Researcher: Which surface does this 63-residue minibinder cover on its target, a gigaxonin-like protein from Montipora?

Target sequence: MEKEVKMKPKDVGSGEVTFFLEGKEVTANREKLSAASDFFSVLLNSNTKESKEGTIRSEFMNESIMKDVLEFANSGNVQVTKENALDLIEAADYLLMPGLKTIAGKFVEKEMLSLANCIACYYFAKRYNCDSLESVVRKFIILNFKAVTKTQDFLGLESQQAEEWIRSARVFDQTTKAASQTQPRNISMRTSM

Starting binder: MLRKKIRKMVKEYIKDDDDIEEVLEMMEQLAEKAKKRNTFRYLIKLFKFFLFFYLQFKKSKKK

Structure prediction before any mutation:
Amino acid sequence: MEKEVKMKPKDVGSGEVTFFLEGKEVTANREKLSAASDFFSVLLNSNTKESKEGTIRSEFMNESIMKDVLEFANSGNVQVTKENALDLIEAADYLLMPGLKTIAGKFVEKEMLSLANCIACYYFAKRYNCDSLESVVRKFIILNFKAVTKTQDFLGLESQQAEEWIRSARVFDQTTKAASQTQPRNISMRTSM
Amino acid sequence: MLRKKIRKMVKEYIKDDDDIEEVLEMMEQLAEKAKKRNTFRYLIKLFKFFLFFYLQFKKSKKK
């Protein structure tokens, strides 16, 4: 089925953008959409000439996910579920929506992260530039490393990737052991130094 | 920027030279806004997403 995106002329004040998704019209405030998404900021502020060119007829994004994207842009809120969280992160990455990516990433951290999936979750977060999720999952992996090395996802890693994780965990263990055995450290947070 | 390779990709979908230059300029702006993610593979995917929306936008402006 053809997917069609409808755009209203630029109007000061009303500033609406209309999308045709799953046979329904979904509108977004133009100013809010541009503020939430650098992708749409570039698209909506261009000087566009009328074109007779053919179009690409390929589904690039699930229409349900697009509705969620527009809801976030309009209200700052979105319902994240186990079924849509990863798709929302991917969409937020391509649409340059850091707020949406952060919200969906926090849901993954709180509601989906486990020993069984943490390796896959780490590389997913890295692939889609979800920095906060990547950082949290990295810490989770290292803190639980003994258990993580027994998981199917860890055992399936390329040798170089596995060696990098082992090295990171060894450094963490050495740092923790040194901290428990050494004299009090100089703390840079003190301004009287 | 990989302007020459991106131009070749855009020419597969757009024939009007003015529209090609317009899209390429928009893609340059997009790449600057996404600068922390400037891997070649990422930029190609980003530009394909953008091209899809651009073409839909042009389609909806026809009558």
């Amino acid at each position: 089925m053809e997917k069609e995106v409808k755009m209203k002329p630029k109007d000061v004040g009303s500033g609406e953008v209309t999308f045709f998704l799953e046979g329904k019209e979904v509108t977004a405030n133009r100013e809010k959409l541009s503020a939430a998404s650098d992708f749409f900021s570039v698209l909506l502020n261009s000087n566009t000439k009328e074109s007779k060119e053919g179009t690409i007829r390929s589904e690039f994004m699930n229409e349900s996910i697009m509705k969620d994207v527009l809801e976030f842009a309009n209200s700052g809120n979105v319902q994240v579920t186990k079924e849509n969280a990863l798709d929302l992160i991917e969409a937020a990455d391509y649409l340059l929506m850091p707020g949406l990516k952060t919200i969906a990433g926090k849901f993954v951290e709180k509601e989906m992260l486990s020993l069984a999936n943490c390796i896959a979750c780490y590389y997913f977060a890295k692939r889609y530039n979800c920095d906060s999720l990547e950082s949290v999952v990295r810490k989770f992996i290292i803190l639980n490393f003994k258990a993580v090395t027994k998981t199917q996802d860890f055992l399936g890693l390329e040798s170089q990737q596995a060696e990098e994780w082992i090295r990171s965990a060894r450094v963490f263990d050495q740092t923790t052991k040194a901290a428990s055995q050494t004299q009090p450290r100089n703390i840079s947070m003190r301004t009287s130094m | 920027m990989l302007r020459k390779k991106i131009r070749k990709m855009v020419k597969e979908y757009i024939k009007d030279d003015d529209d090609i230059e317009e899209v390429l300029e928009m893609m340059e702006q997009l790449a600057e806004k996404a600068k922390k993610r400037n891997t070649f593979r990422y930029l190609i995917k980003l530009f394909k997403f953008f091209l899809f929306f651009y073409l839909q936008f042009k389609k909806s402006k026809k009558k």

Modeller: Its second and third helices cover a largely hydrophobic patch around target Phe39, Val42, Leu43, Phe60 and Tyr94. Its first helix and the following loop meet target Glu53 and Ile56. None of these binders has been made or tested, so structures and outcomes alike are computed.

Researcher: The first mutant changes binder Leu46 to Met and Gln56 to Glu, both in helix 3. Leu46 rests on target Phe39 and Tyr94, while Gln56 touches target Val5 and hydrogen-bonds to the Lys3 backbone. Does this weaken or strengthen binding?

Modeller: It strengthens predicted binding, making this the current lead. Met46 keeps target Tyr94, and Glu56 lies against target Pro9. Binder Tyr42 gains a hydrogen bond to target Asp93, and binder Phe49 reaches target Met7 and Ser58. The helix may sit better, though neither mutation can be credited alone.

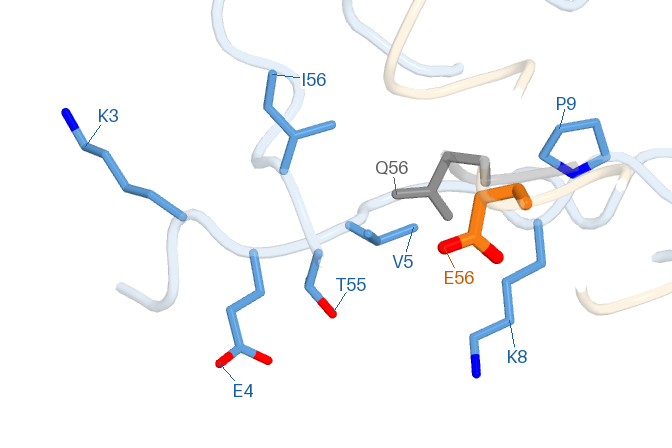
Gln56 to Glu near target Val5 and Pro9, with the old side chain gray, the new one orange and target residues blue. Dashes in these pictures mark polar contacts in a single prediction; the description keeps to bonds found in a majority of the models.

Researcher: Binder Asn38, in a loop, hydrogen-bonds to target Asn129. Is binding up, down or flat after Asn38 to Met?

Modeller: Up, in the prediction, so Met38 joins the current lead. It has no lasting target contact itself, but binder Leu30 gains target Leu96, and binder Asp19 hydrogen-bonds to target Ser51. The benefit may be indirect, through the shape of the loop.

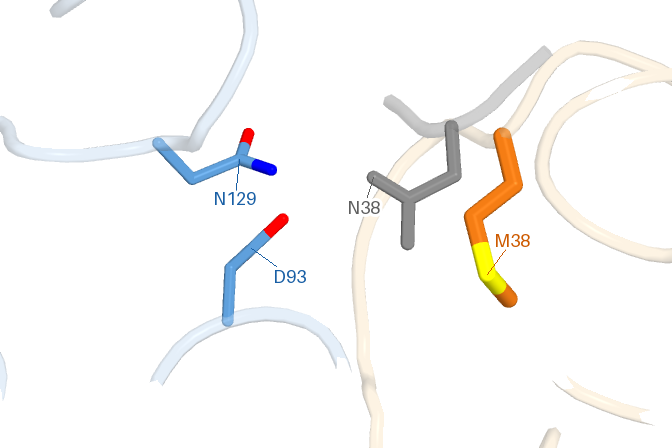
Asn38 to Met, with target Asp93 and Asn129.

Researcher: Binder Tyr13, in helix 1, lies against target Thr55 and Ile56, its backbone bonded to that of Gly54. Binder Lys48 also touches target Ile56. What do Tyr13 to Trp and Lys48 to Arg do to affinity?

Modeller: They lower predicted affinity sharply. Neither new residue holds the target, and binder Ile14 and Lys15 lose target Glu53. The larger side chains may fit poorly against this strand.

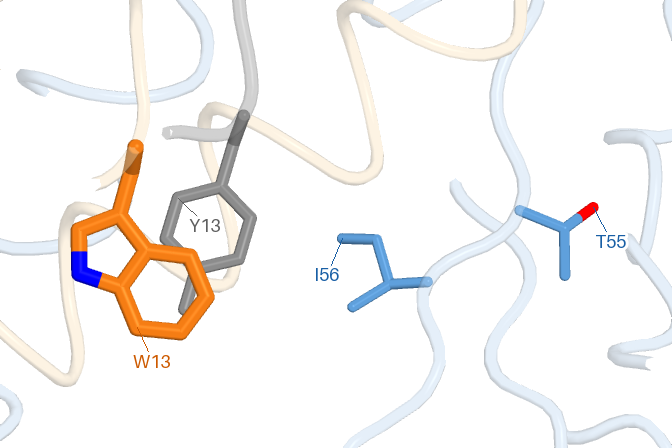
Tyr13 to Trp, with target Thr55 and Ile56.

Researcher: Give me a call on Lys45 to Phe with Lys48 to Val: keep, cut or indifferent? Binder Lys45 lies along target Phe60 and Tyr94 and forms a salt bridge with Glu90; binder Lys48 touches target Ile56.

Modeller: Cut; predicted binding is far worse, and no reliable bound arrangement emerges. A rigid ring at 45 might crowd the target's aromatics, or valine might be too short at 48, but the two can't be separated.

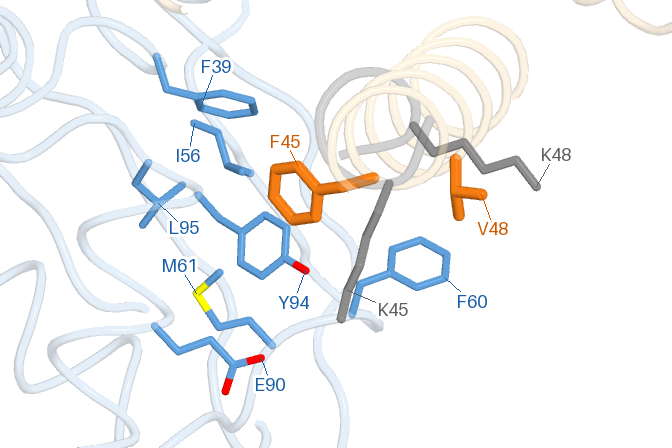
Lys45 to Phe and Lys48 to Val, with target Ile56, Phe60, Glu90 and Tyr94.

Researcher: Binder Lys36, in a loop, bonds to both the carboxylate and backbone of target Asp93, close to Asn129 and Lys101. Binder Phe52 covers target Met7, Pro9, Ile56 and Ser58. What is the expected outcome of Lys36 to Gln with Phe52 to Leu?

Modeller: Probably much diminished binding. The binder shifts, with Gln36 keeping only target Asn129 and Leu52 just grazing target Ile56. Losing a charge pair and a broad aromatic surface could both matter.

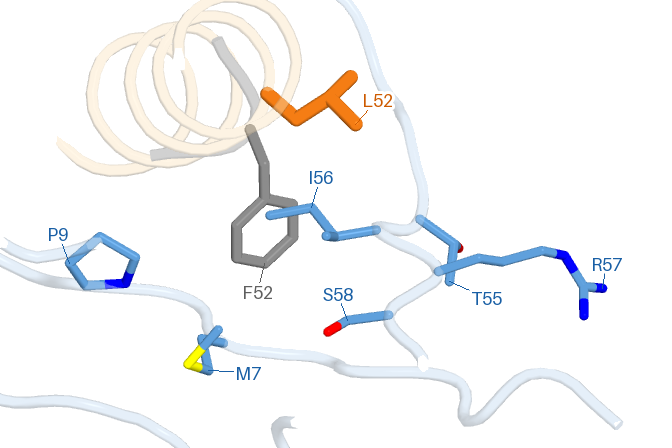
Phe52 to Leu, with target Met7, Pro9, Ile56 and Ser58.

Researcher: Binder Tyr13 sits along target Gly54 to Ile56, while Glu22, in helix 2, only brushes target Ser46 to Thr48. Do Tyr13 to Glu and Glu22 to Pro weaken or strengthen binding?

Modeller: They greatly weaken predicted binding. The binder moves, and neither new residue keeps hold of the target. Glutamate is a poor substitute for a ring against isoleucine, and proline may disrupt the helix.

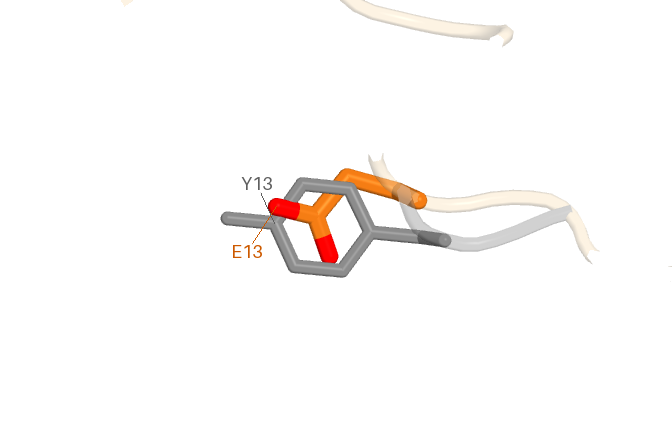
Tyr13 to Glu, with the old binder overlaid on the new pose and no target residue near enough to draw.

Researcher: Now Tyr13 to Glu comes with Tyr42 to Asn and Lys61 to Gln. Tyr13 has the same partners. Binder Tyr42 hydrogen-bonds to target Asp93 and rests on Tyr94 and Tyr128, while binder Lys61 grazes target Asp11 and Glu50. Up, down or flat?

Modeller: Down, as modelled. The binder shifts and Glu13 again finds no steady partner. Asn42 keeps target Tyr94 and bonds to the Arg127 backbone, and Gln61 stays marginal. Removing the two tyrosine rings is a plausible cause.

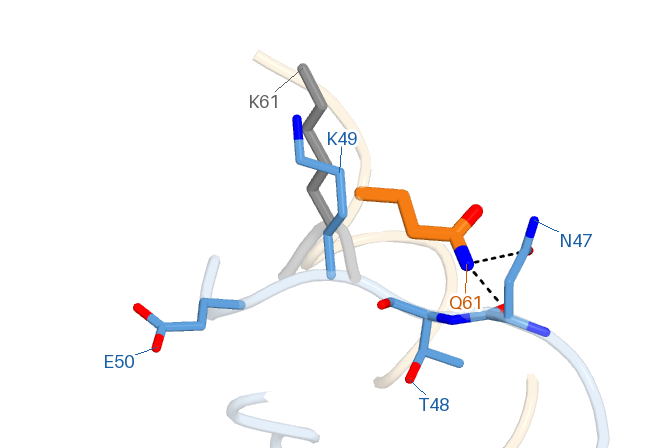
Lys61 to Gln, with target Asn47 and Glu50.

Researcher: Binder Phe57, late in helix 3, contacts target Pro9, Lys10, Asp11, Val17, Leu43 and Leu44. What does Phe57 to Ile do to affinity?

Modeller: It lowers predicted affinity. Ile57 reaches only target Leu43, and binder Phe52 loses target Pro9 and Ser58. This mutation comes alone, so it suggests the site needs the ring's size and reach as well as hydrophobicity.

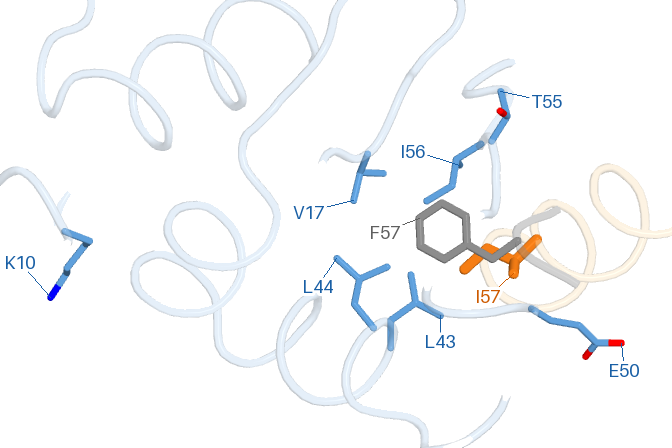
Phe57 to Ile, with target Val17, Leu43 and Leu44.

Researcher: Binder Met46 touches target Tyr94, and binder Lys48 touches target Ile56. Binder Phe49 sits among target Met7, Phe39, Ser58, Phe60, Met61 and Leu95. Keep, cut or indifferent on Met46 to Glu, Lys48 to Arg and Phe49 to Tyr?

Modeller: Cut; computed binding worsens greatly. Glu46 and Arg48 keep the same partners, while Tyr49 trades target Met7, Ser58 and Leu95 for Tyr94. Placing a carboxylate at 46 beside this hydrophobic patch may be costly, though any of the mutations could contribute.

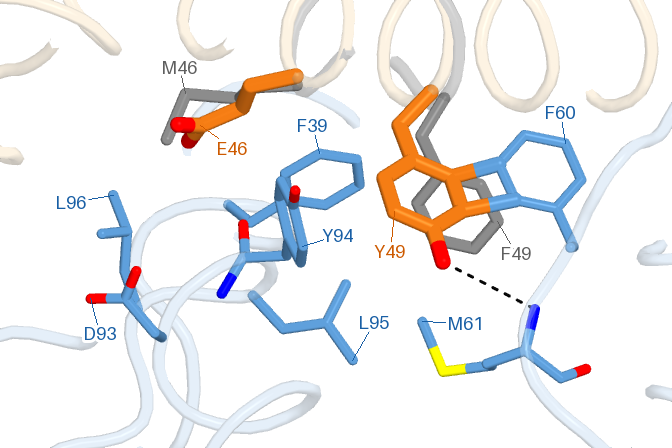
Phe49 to Tyr and Met46 to Glu, with target Phe39, Phe60, Met61 and Tyr94.

Researcher: What is the expected outcome of Lys36 to Trp alone, at the binder lysine that pairs with target Asp93?

Modeller: Probably far weaker binding. Trp36 makes no stable target contact. Neither tryptophan nor the earlier glutamine carries a positive charge, so both results fit a preference for lysine near this aspartate.

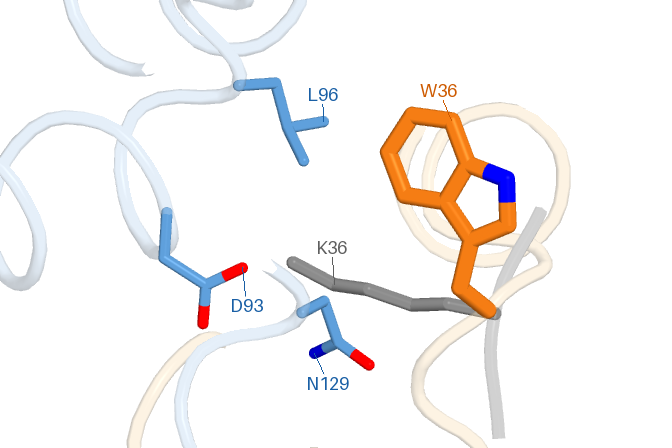
Lys36 to Trp, with target Asp93, Leu96 and Asn129.

Researcher: Binder Phe49 lies by target Phe39, Phe60 and Met61, binder Phe50 covers target Phe39, Val42 and Leu43, and binder Glu56 touches target Pro9. Do Phe49 to Met, Phe50 to Val and Glu56 to Lys weaken or strengthen binding?

Modeller: They weaken it severely in the prediction, leaving no trustworthy complex. Valine may leave a gap over the target's helix, but another ring is lost and a charge reversed at the same time.

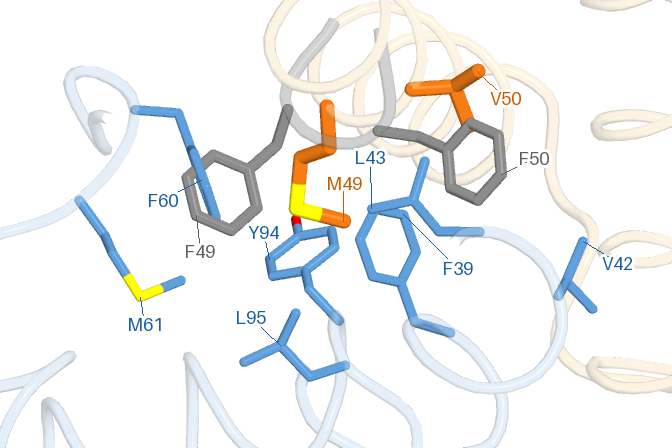
Phe49 to Met and Phe50 to Val, with target Phe39, Val42, Leu43 and Phe60.

Researcher: Binder Ala34 touches target Leu96. Binder Lys58 rests on target Thr48 and hydrogen-bonds to the Lys49 backbone. Up, down or flat after Ala34 to Leu and Lys58 to Leu?

Modeller: Predicted binding is far down. Leu34 still meets target Leu96, and Leu58 touches target Thr48 and Ser51, but its side chain cannot hydrogen-bond. Binder Ile14 and Lys15 also leave target Glu53. This polar target loop may suit lysine better.

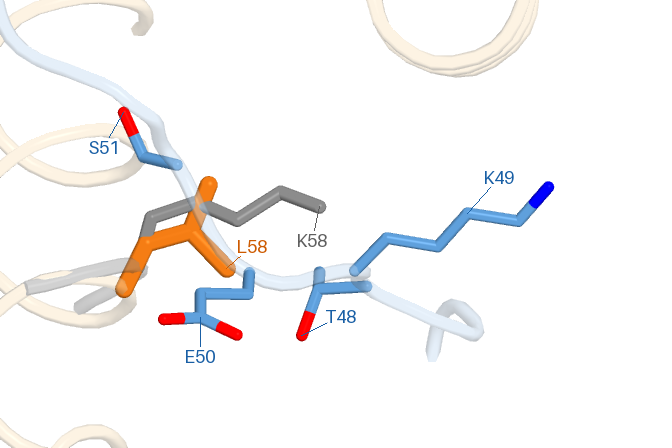
Lys58 to Leu, with target Thr48, Lys49 and Ser51.

Researcher: Binder Lys33 lies across target Asp38 and Val42, and binder Lys58 holds the target's Thr48 and Lys49. Binder Phe53 nestles among target Met7, Pro9, Phe19, Phe39, Phe40, Leu43 and Met66. What do Lys33 to Phe, Phe53 to Tyr and Lys58 to Arg do to affinity?

Modeller: They lower predicted affinity drastically, and the binder has no dependable placement. Burying a hydroxyl in the oily pocket around 53 is one possible cause, although it isn't isolated.

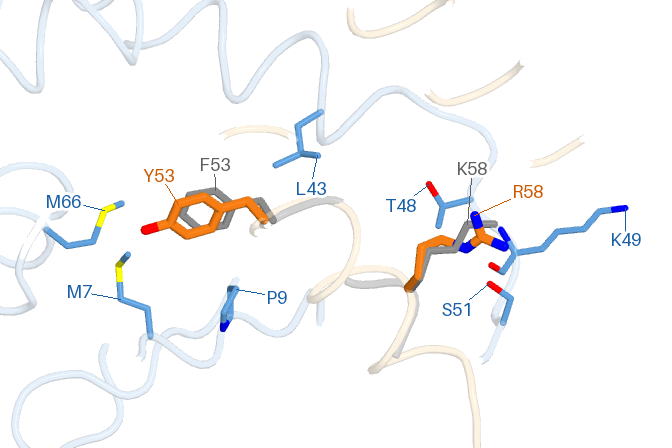
Phe53 to Tyr and Lys58 to Arg, overlaid on the earlier pose, with target Met7, Leu43, Thr48 and Met66.

Researcher: Binder Ile14 touches target Glu53, which also bonds to the backbone of binder Lys15. Binder Leu55 meets target Glu53 and Ile56. Your call on Ile14 to Lys, Lys15 to Tyr and Leu55 to Glu?

Modeller: Cut; modelled binding is much worse, with no convincing docked structure. Glu55 could repel target Glu53, and replacing two hydrophobic residues with charged ones could unsettle the binder's fold.

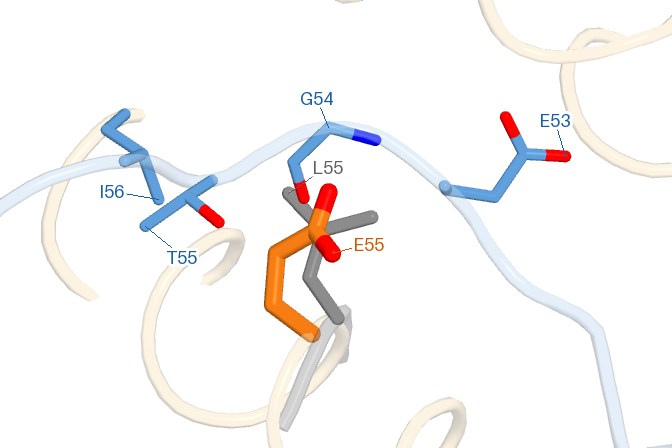
Leu55 to Glu, overlaid on the earlier pose, with target Glu53 and Ile56.

Researcher: Binder Leu51 only skims target Ile56, as binder Lys61 does target Asp11 and Glu50. What is the expected outcome of Leu51 to Val with Lys61 to Arg?

Modeller: Probably greatly reduced binding. Arg61 forms a salt bridge with target Asp11 and a hydrogen bond to Ser46, but sits near the positive Arg30. Val51 loses touch with the target, as do some contacts from binder residues 13 to 15. Repulsion or valine's poor helix propensity may outweigh the new bonds.

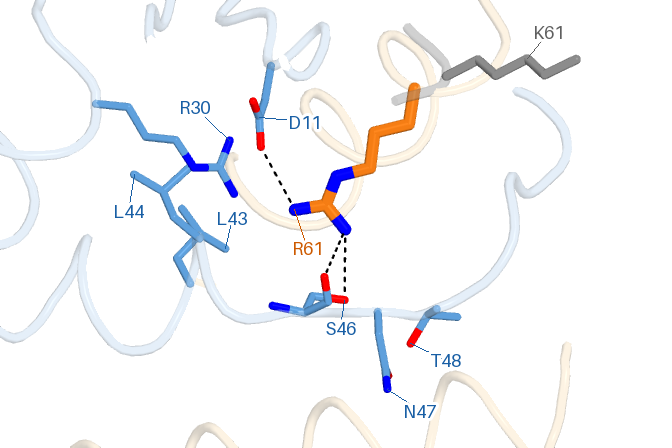
Lys61 to Arg, with target Asp11, Arg30 and Ser46.

Researcher: Binder Met26 rests on target Val42, Leu43 and Ser46. Binder Lys45 contacts target Phe60, Tyr94 and Glu90, and binder Phe49 sits by target Phe39, Ser58, Phe60 and Met61. Do Met26 to Leu, Lys45 to Val and Phe49 to Gln weaken or strengthen binding?

Modeller: They strengthen predicted binding, and this becomes the current lead. The binder shifts. Leu26 keeps target Val42 and Ser46, and Val45 fits against target Glu59, Phe60 and Tyr94. Gln49 still touches target Phe39 and Phe60, adding hydrogen bonds to Ser58 and the Arg57 backbone. Its amide may suit this strand edge, though the credit is shared. Binder Tyr42 gains backbone bonds to target Asp93 and Tyr94, while binder Tyr13 and Ile14 lose contacts, so those evidently aren't essential.

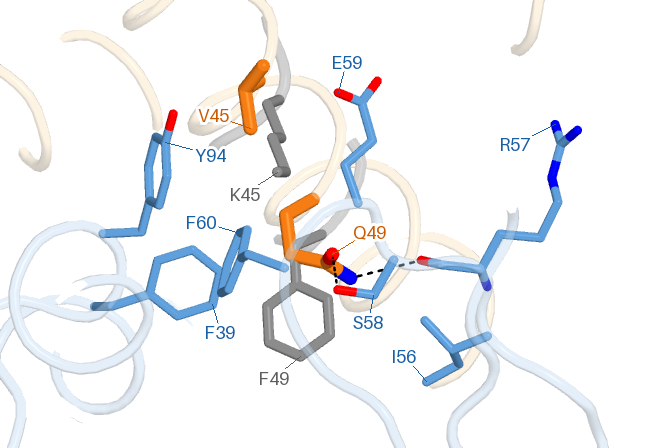
Phe49 to Gln and Lys45 to Val, with target Arg57, Ser58, Phe60 and Tyr94.

Researcher: Binder Lys33 still spans target Asp38 and Val42, and binder Phe50 covers target Phe39, Val42 and Leu43. Up, down or flat after Lys33 to Ser and Phe50 to Val?

Modeller: Far down in the prediction, with no credible binding position. Both mutations shorten side chains over target Val42, possibly leaving that helix poorly covered.

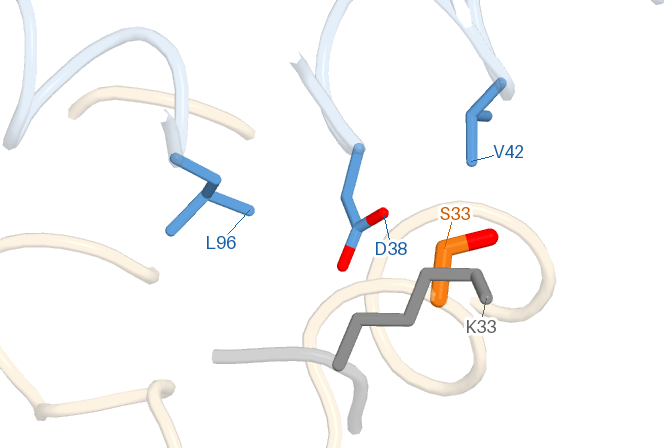
Lys33 to Ser, with target Asp38, Val42 and Leu96.

Researcher: Binder Lys62, at the end of helix 3, has no regular target partner. What does Lys62 to Arg do to affinity?

Modeller: Nothing meaningful; predicted affinity holds steady, and the current lead stays. Arg62 also stays clear of the target, as seems reasonable for a conservative change outside the interface.

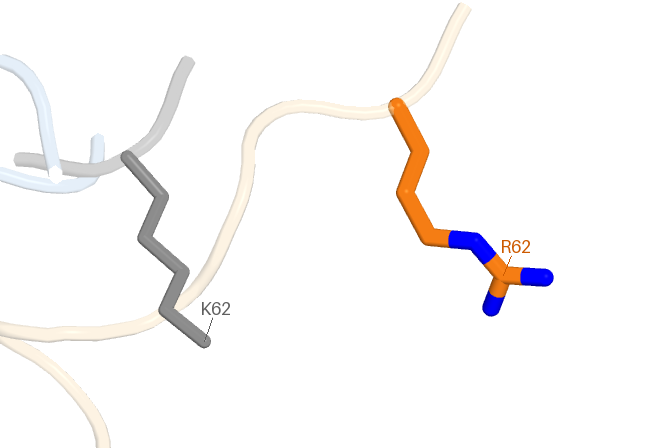
Lys62 to Arg, with the old binder overlaid on the new pose and no target residue near enough to draw.

Researcher: Which design comes out best overall?

Modeller: The one carrying Leu26, Met38, Val45, Met46, Gln49 and Glu56. Its predicted binding is far better than the starting binder's, and its interface is modelled with confidence.

Final binder: MLRKKIRKMVKEYIKDDDDIEEVLELMEQLAEKAKKRMTFRYLIVMFKQFLFFYLEFKKSKKK

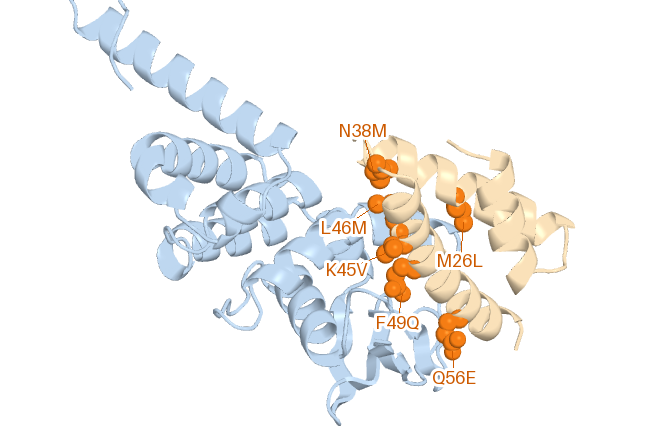
The final complex, with the target pale blue, the binder pale orange and side chains that differ from the start as orange spheres.

Researcher: So what does this target want from a binder?

Modeller: The predictions favor phenylalanines at binder 50, 53 and 57, over the hydrophobic surface around target Phe39 and Leu43. Only 57 is changed on its own. They also favor Leu26, Leu30 and Lys33 along the target's Asp38 to Ser46 helix, and Tyr42 and Met46 by target Asp93 and Tyr94. Compact Val45 and hydrogen-bonding Gln49 do well together with Leu26. Lysine is preferred at binder 36, although its salt bridge is absent from the final model, while binder 62 tolerates arginine.

The predictions argue against shrinking those three phenylalanines and, more tentatively, against a hydroxyl at binder 53, an acid at binder 46 or 55, or proline in helix 2. A new salt bridge at the rim is no guarantee of better predicted binding.